Side-chain changes in a minibinder for a DUF2911 domain-containing protein

A tryptophan, set in a loop near a tyrosine, marked the binding site on the target, a bacterial DUF2911 domain-containing protein. The binder was a 77-residue minibinder with three helices. All structures and effects on binding described here came from computational prediction, and none was measured.

Target sequence: MKKYMLLLVLSTGIALSTKAQHENEDKSKRPSPPATVTETTSNGTKITIDYSQPSLKGRQLGSPDFVPFGKVWRTGANEATTFEVSKNVTVEGKALPAGKYGLFTIPGESQTTIIFNKVSQQWGAYKYDEKQDALRVTVPNAKGDIPVEKFTIQIAKDGKVSLIWAEWIVAFNVK

Starting binder: SSEELRKEIKETMSEILEQLKKYEGVTNPKAKKLLKEMIDMAKYIKENGNDPLEFESYLTGIKELFKKMMKILKEEQ

Folding the sequences together gives this model.
């Protein structure tokens, strides 16, 4: 266990402010490193998603102790996932204005609610405020054949956005 | 086990909160904001944490904010 080493590091402060360049955010070394996916769809909309990629490490998605069903999830790790569109779009046929949103989800056993929240920058979901939701859509879960260890988001040229982790596949259409 | 993890989370976050008390007197507005965020994050996960991913994520966030706060405080000297 490394908790006391981390705590000692906090206590010594300046020694951990990074020696090299004082660039304090080598986020690539996080246990759940950041990723960006960008696509320009066939009708000219640019979609950009910034997220962190947690790994399963033998844990079961949807269990009470790991991304439990029915609870709002930041759709990743660390900072909440952000979703940006360059134009007004529809998501599953419902209007979403151009802009940058926090992308939250409520995973369920058979379906998942996708949430586009006006607060695009926050840590985790502990400050999530439903009153700031711009849009909610609910889509069925699909099941993949090959388990995916590292949480992955993909954007197809036709505007299909897929969330993929373990056997869980959730997709929504942006047009 | 889940019980052992919850105990570890509570103990770790209690220690972090105790160390953060040393900085309650800071006056710089940016440092005060960072301190408040770290305290809020630590209290949240102390009360609600039962998942090693959430524990690891919140430790990461608190550590990064602490480094940022210390940089601000050092530059004031």
């Amino acid at each position: 266990m490394k908790k006391y080493m981390l705590l000692l590091v906090l206590s010594t402060g300046i020694a951990l402010s990074t020696k090299a360049q004082h660039e304090n955010e080598d986020k690539s070394k996080r246990p759940s490193p950041p990723a960006t996916v960008t696509e320009t769809t066939s009708n000219g909309t640019k979609i950009t998603i910034d997220y962190s990629q947690p790994s399963l490490k033998g844990r079961q998605l949807g269990s009470p102790d790991f991304v439990p069903f029915g609870k709002v999830w930041r759709t990743g790790a660390n900072e909440a996932t952000t979703f940006e569109v360059s134009k007004n779009v529809t998501v599953e046929g419902k209007a979403l204005p151009a802009g940058k949103y926090g992308l939250f989800t409520i995973p369920g056993e058979s379906q998942t609610t996708i949430i586009f929240n006006k607060v695009s920058q926050q840590w985790g979901a502990y400050k999530y405020d439903e009153k700031q939701d711009a849009l909610r859509v609910t889509v069925p879960n699909a099941k993949g054949d090959i388990p995916v260890e590292k949480f992955t988001i993909q954007i197809a040229k036709d505007g299909k956005v897929s969330l993929i982790w373990a056997e869980w596949i959730v997709a929504f259409n942006v047009k | 086990s889940s019980e052992e993890l919850r105990k570890e989370i509570k103990e770790t976050m209690s220690e972090i909160l105790e160390q953060l008390k040393k900085y309650e007197g800071v006056t710089n507005p940016k440092a005060k904001k960072l301190l408040k965020e770290m305290i809020d994050m630590a209290k949240y996960i102390k009360e609600n944490g039962n998942d090693p991913l959430e524990f690891e994520s919140y430790l990461t966030g608190i550590k990064e904010l602490f480094k940022k706060m210390m940089k601000i405080l050092k530059e004031e000297q």

Each trial was built on and compared with the parent sequence, meaning the best design up to that point.

1. Swapping M to I at position 41, in helix 2, was predicted to weaken binding. Methionine had lain against target W123 and Y126, whereas isoleucine touched only Y126, and the pose shifted. The shorter, branched side chain probably could not span both rings.

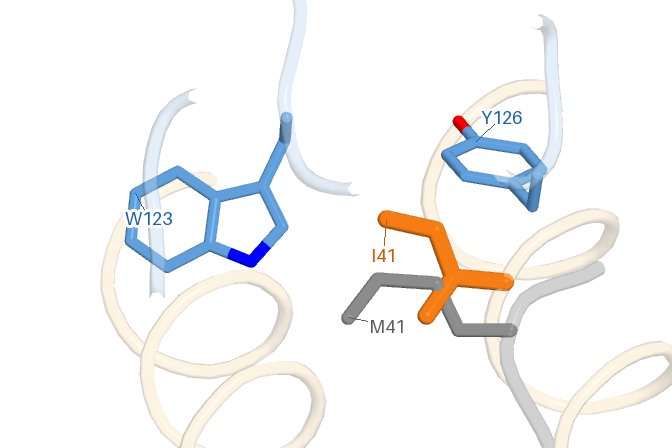
M to I at position 41 beside target W123 and Y126, with the old side chain gray, the new one orange and target residues blue. Here and below, any dashes link polar atoms that lie close in one sampled model; the discussion ignores those that don't recur across predictions.

2. Together, S to D at position 57 and K to E at position 74, both in helix 3, were expected to hurt. Serine had hydrogen-bonded to target N78; aspartate bonded to that residue's backbone and formed a salt bridge with target R74. Position 74 had no steady contact in either form. The binder shifted and lost its packing on target L10 and R59, which may have outweighed the new bridge.

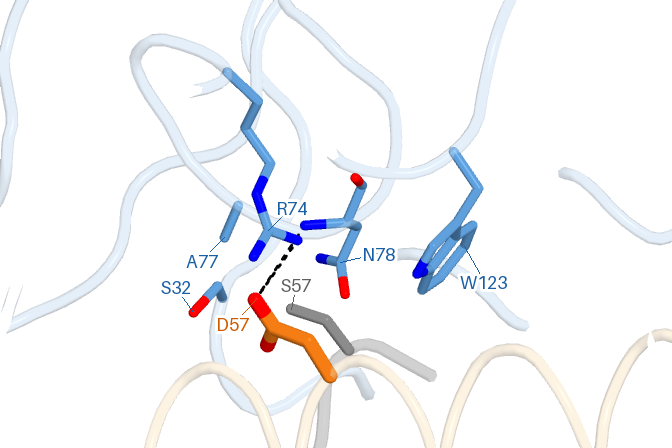
S to D at position 57, near target R74, A77 and N78.

3. Alone, K to E at position 74 left predicted binding about the same. The glutamate only grazed target Q21, and binder P52 lost contact with target R59. Since this charge reversal was tolerated, D57 was the likelier cause of the previous setback.

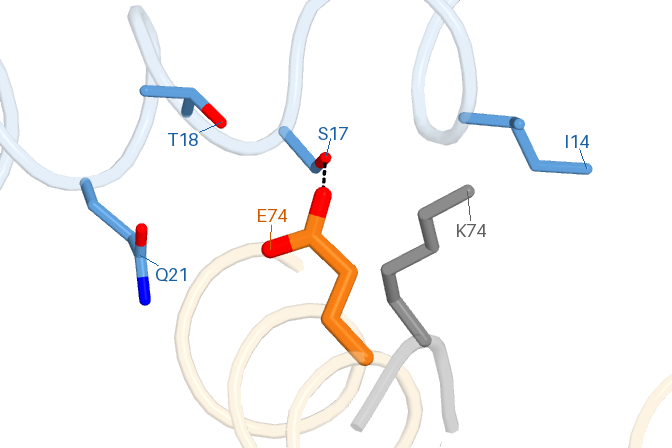
K to E at position 74, with target S17, T18 and Q21.

4. With D to Y at position 51, in the loop before helix 3, the design was predicted to bind worse. Aspartate had rested against target D65 and F66, but the variant could not be placed reliably. A large ring may have been too bulky for this spot.

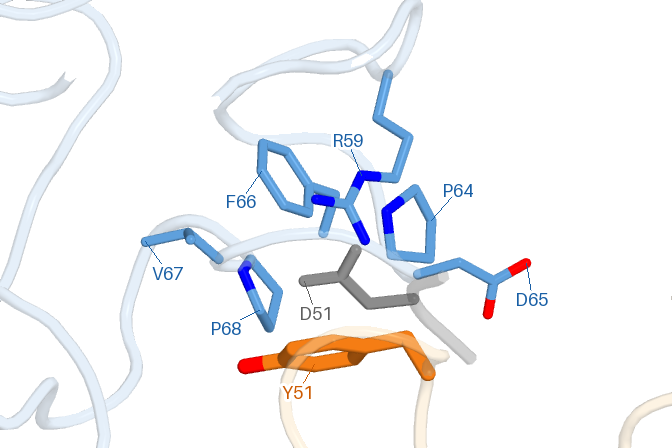
D to Y at position 51, beside target D65, F66 and V67.

5. Pairing E to Q at position 15, in helix 1, with D to N at position 51 was expected to hurt. Both swaps replaced an acid with its neutral amide. Position 15 lost its contact with target L7, while position 51 kept target D65 but lost target F66, and the pose moved. Either swap could have been responsible.

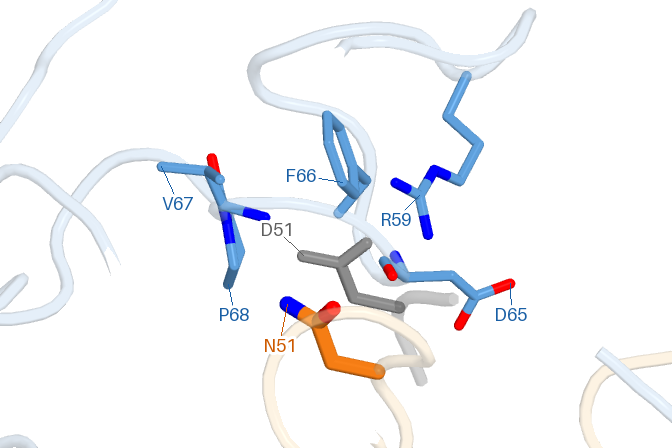
D to N at position 51, with target R59, D65 and F66.

6. The swap of F to Y at position 55, in helix 3, was predicted to improve binding. Neither ring touched the target steadily. The pose shifted, giving up a hydrogen bond from binder S57 to target N78 and packing between binder F66 and target L10, so the contacts did not explain the gain. Y55 entered the parent sequence.

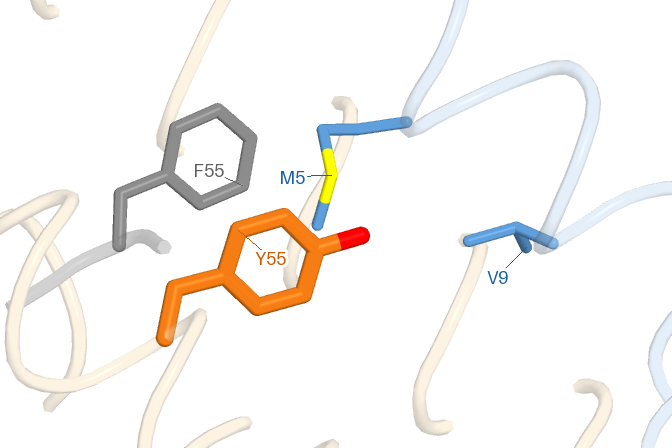
F to Y at position 55, with target M5 and V9.

7. A design with S to H at position 1, the N terminus, and E to W at position 8, in helix 1, was predicted to bind far worse. Position 1 stayed free of steady contacts. Glutamate had brushed target K2 and M5, whereas tryptophan settled on target V9. The binder moved, and its D51 lost both packing on target F66 and a hydrogen bond to the V67 backbone. That loss may have mattered, though neither swap was tested alone.

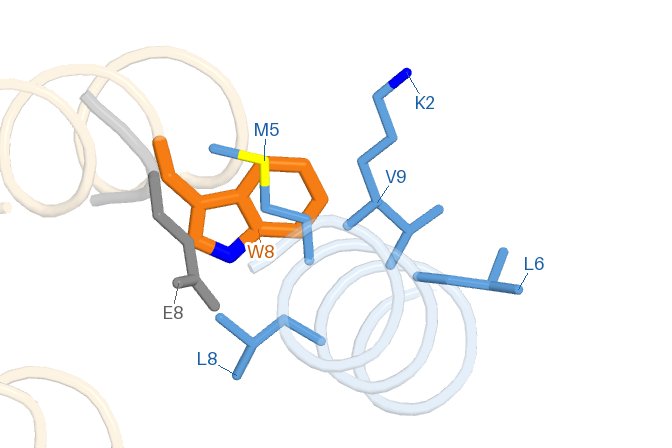
E to W at position 8, among target K2, M5 and V9.

8. Changing S to Q at position 57 was expected to hurt badly. Serine had hydrogen-bonded to the backbone of target N78, and its own backbone to target W123. The glutamine variant had no dependable pose. With aspartate also having fared poorly, this suggested little room for a longer side chain.

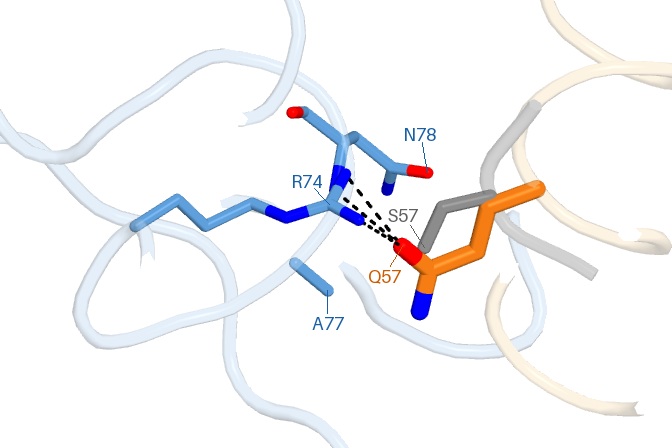
S to Q at position 57, near target R74, A77 and N78.

9. Predicted binding fell sharply with L to Y at position 53, early in helix 3. Leucine had nestled among target P54, F66 and W165, and no trustworthy pose emerged with tyrosine. This hydrophobic patch probably could not accommodate a longer, rigid ring with a polar tip.

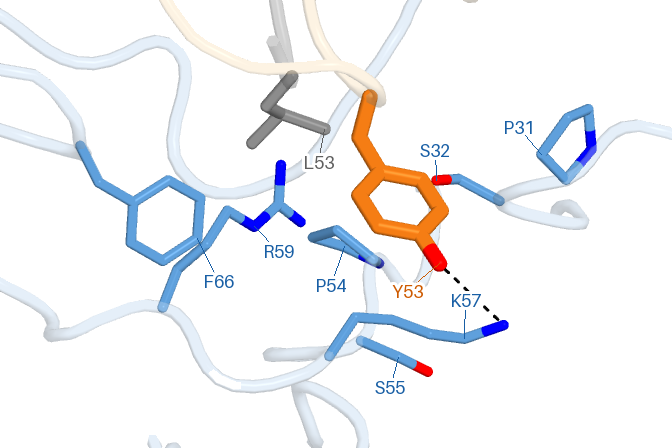
L to Y at position 53, with target P54, R59 and F66.

10. Combining D to E at position 40, in helix 2, with K to E at position 74 was expected to help. Aspartate had only skimmed target Y126, but the longer glutamate reached K127 to form a salt bridge. In the shifted pose, E74 hydrogen-bonded to target S17, where lysine had made no steady contact, and binder E64 no longer sat close to the like charge of target E25. The earlier neutral result at position 74 pointed toward E40, although that swap was never isolated. Both were carried forward.

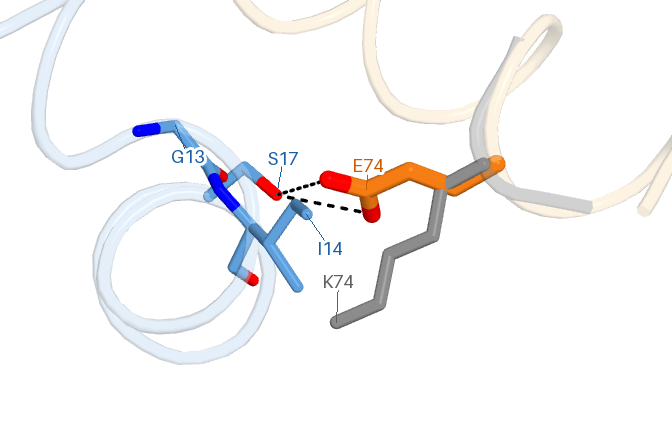
K to E at position 74 near target G13, I14 and S17, with the old binder laid onto the new pose.

11. With P to Q at position 52, at the start of helix 3, the design was predicted to bind better. Glutamine kept proline's packing on target R59 and added hydrogen bonds to target D65, including one between backbones. Proline has neither a backbone NH nor a polar side chain, which plausibly explained the difference. Neighboring binder L53 also gained packing on target V67, W73 and W165. Q52 joined the parent sequence.

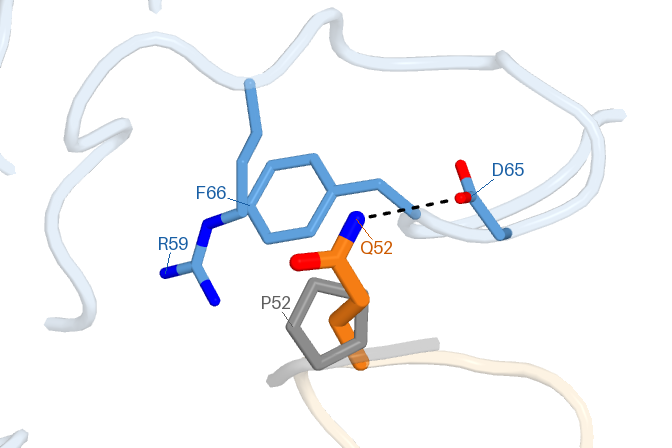
P to Q at position 52, beside target R59, D65 and F66.

12. The pair E to D at position 8 and D to Y at position 51 was expected to hurt severely. Position 8 lost only a glancing contact with target K3. Tyrosine leaned on target D65, abandoning aspartate's packing on target F66 and its bond to the V67 backbone, and binder Q52 and L53 lost contacts too. Tyrosine had already been unfavorable alone, making it the likelier cause.

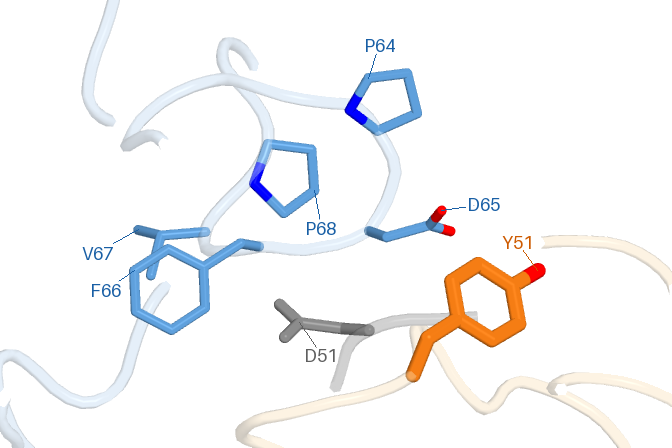
D to Y at position 51, with target D65, F66 and V67.

13. Swapping L to M at position 59, in helix 3, made little predicted difference. Methionine reached target L6, whereas leucine had no steady partner in the parent sequence. The added hydrophobic contact apparently counted for little, and leucine stayed.

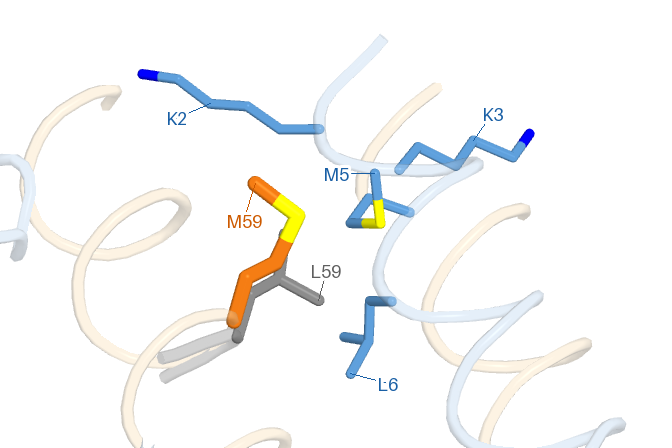
L to M at position 59, near target M5 and L6.

14. The variant with Y to K at position 58, in helix 3, was predicted to bind much worse. Tyrosine had packed against target W123 and Y126, and with lysine the complex could not be modelled confidently. A flexible, charged chain was probably a poor substitute for a flat ring among these aromatics.

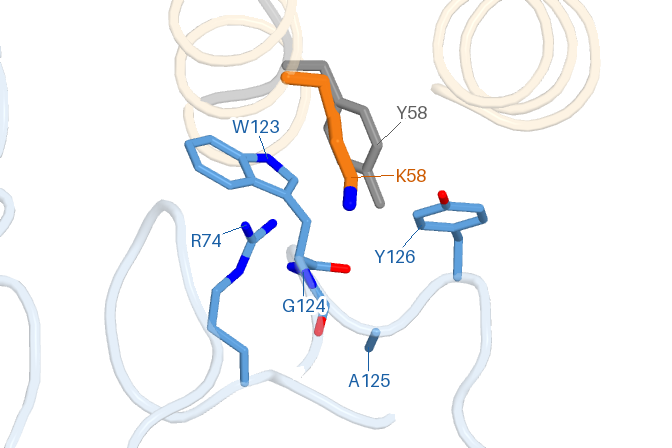
Y to K at position 58 beside target W123 and Y126, with the variant laid onto the earlier design's pose.

15. Changing T to S at position 27, in a binder loop, was expected neither to help nor to hurt. Neither residue made steady contact with the target, consistent with the lost methyl group mattering little. Threonine remained.

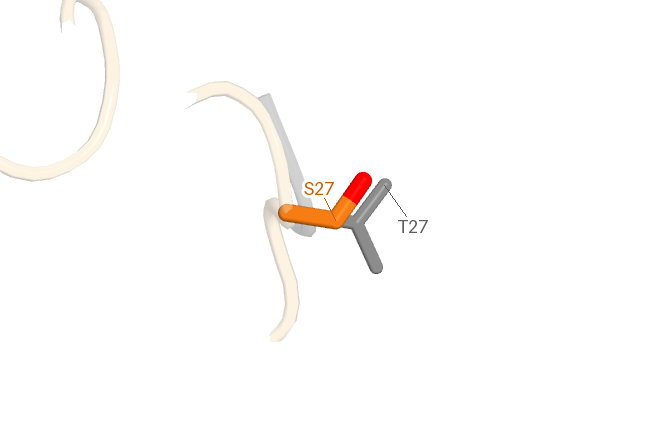
T to S at position 27, with no target residue close enough to draw.

16. Together, S to D at position 57 and T to V at position 60, in helix 3, left predicted binding roughly unchanged. Aspartate kept serine's bond to the target N78 backbone and again paired with target R74, while valine extended threonine's packing on target R30 to P31. However, binder E54 traded target R74 for K71, and binder L53 lost target W73 and W165. Gains and losses may have cancelled, so aspartate seemed tolerable in some settings. Neither swap was kept.

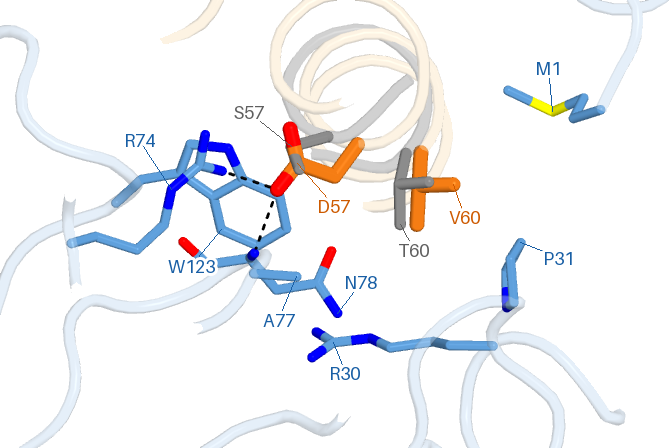
S to D at position 57 and T to V at position 60, with target R30, P31, R74 and N78.

17. The swap of F to I at position 66, in helix 3, was predicted to be about neutral. Phenylalanine had touched target V9, while isoleucine met target T18 in a shifted pose that also rearranged the contacts of binder helix 1. This part of the interface seemed able to accept either hydrophobic side chain, and phenylalanine was retained.

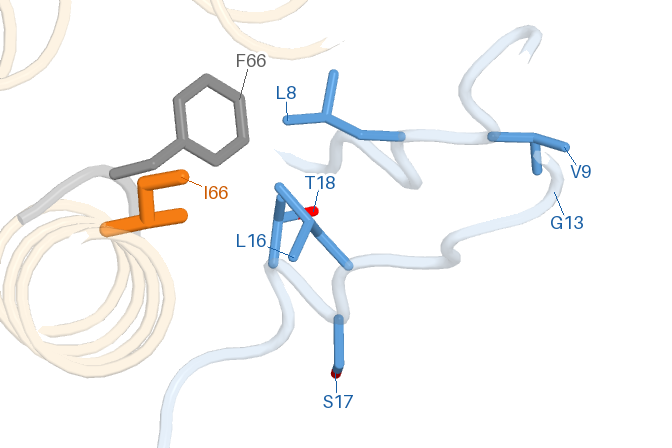
F to I at position 66, near target V9, G13 and T18.

The best design overall came from trial 11 and carried E40, Q52, Y55 and E74. It was predicted to bind far better than the starting binder, with a confidently modelled interface.

Final binder: SSEELRKEIKETMSEILEQLKKYEGVTNPKAKKLLKEMIEMAKYIKENGNDQLEYESYLTGIKELFKKMMKILEEEQ

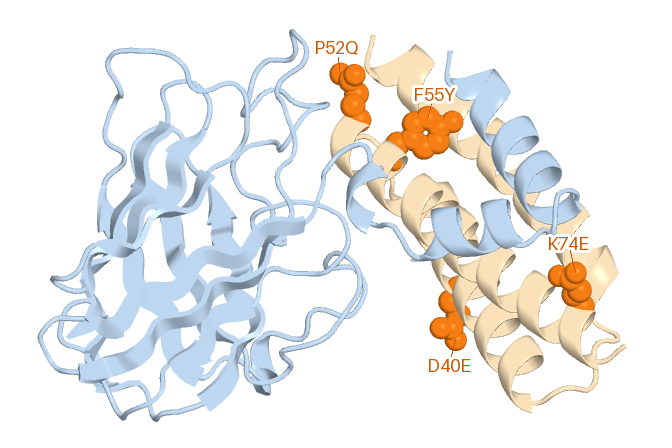
The final complex, with the target pale blue, the binder pale orange and side chains that differ from the start as orange spheres.

The predictions favored a binder anchored by helix 3 and the loop before it. Binder position 53 suited leucine against target P54, F66, V67, W73 and W165. Target W123 and Y126 were best served by an aromatic ring at position 58 and a long, flexible methionine at 41. Polar contacts framed this core, with aspartate at 51 bonding to the target V67 backbone, glutamine at 52 to target D65, and a small serine at 57 to the target N78 backbone. Glutamates at binder positions 40, 54 and 64 met target K127, R74 and R30, although their separate contributions were not tested. Tyrosine at 55 was preferred for reasons the contacts left unclear, while positions 27, 59 and 66 tolerated conservative swaps.

The changes to avoid, according to the predictions, were tyrosine at 51 or 53, glutamine at 57, lysine at 58 and isoleucine at 41. New contacts tended to bring no predicted benefit when they displaced existing packing around the target's loops.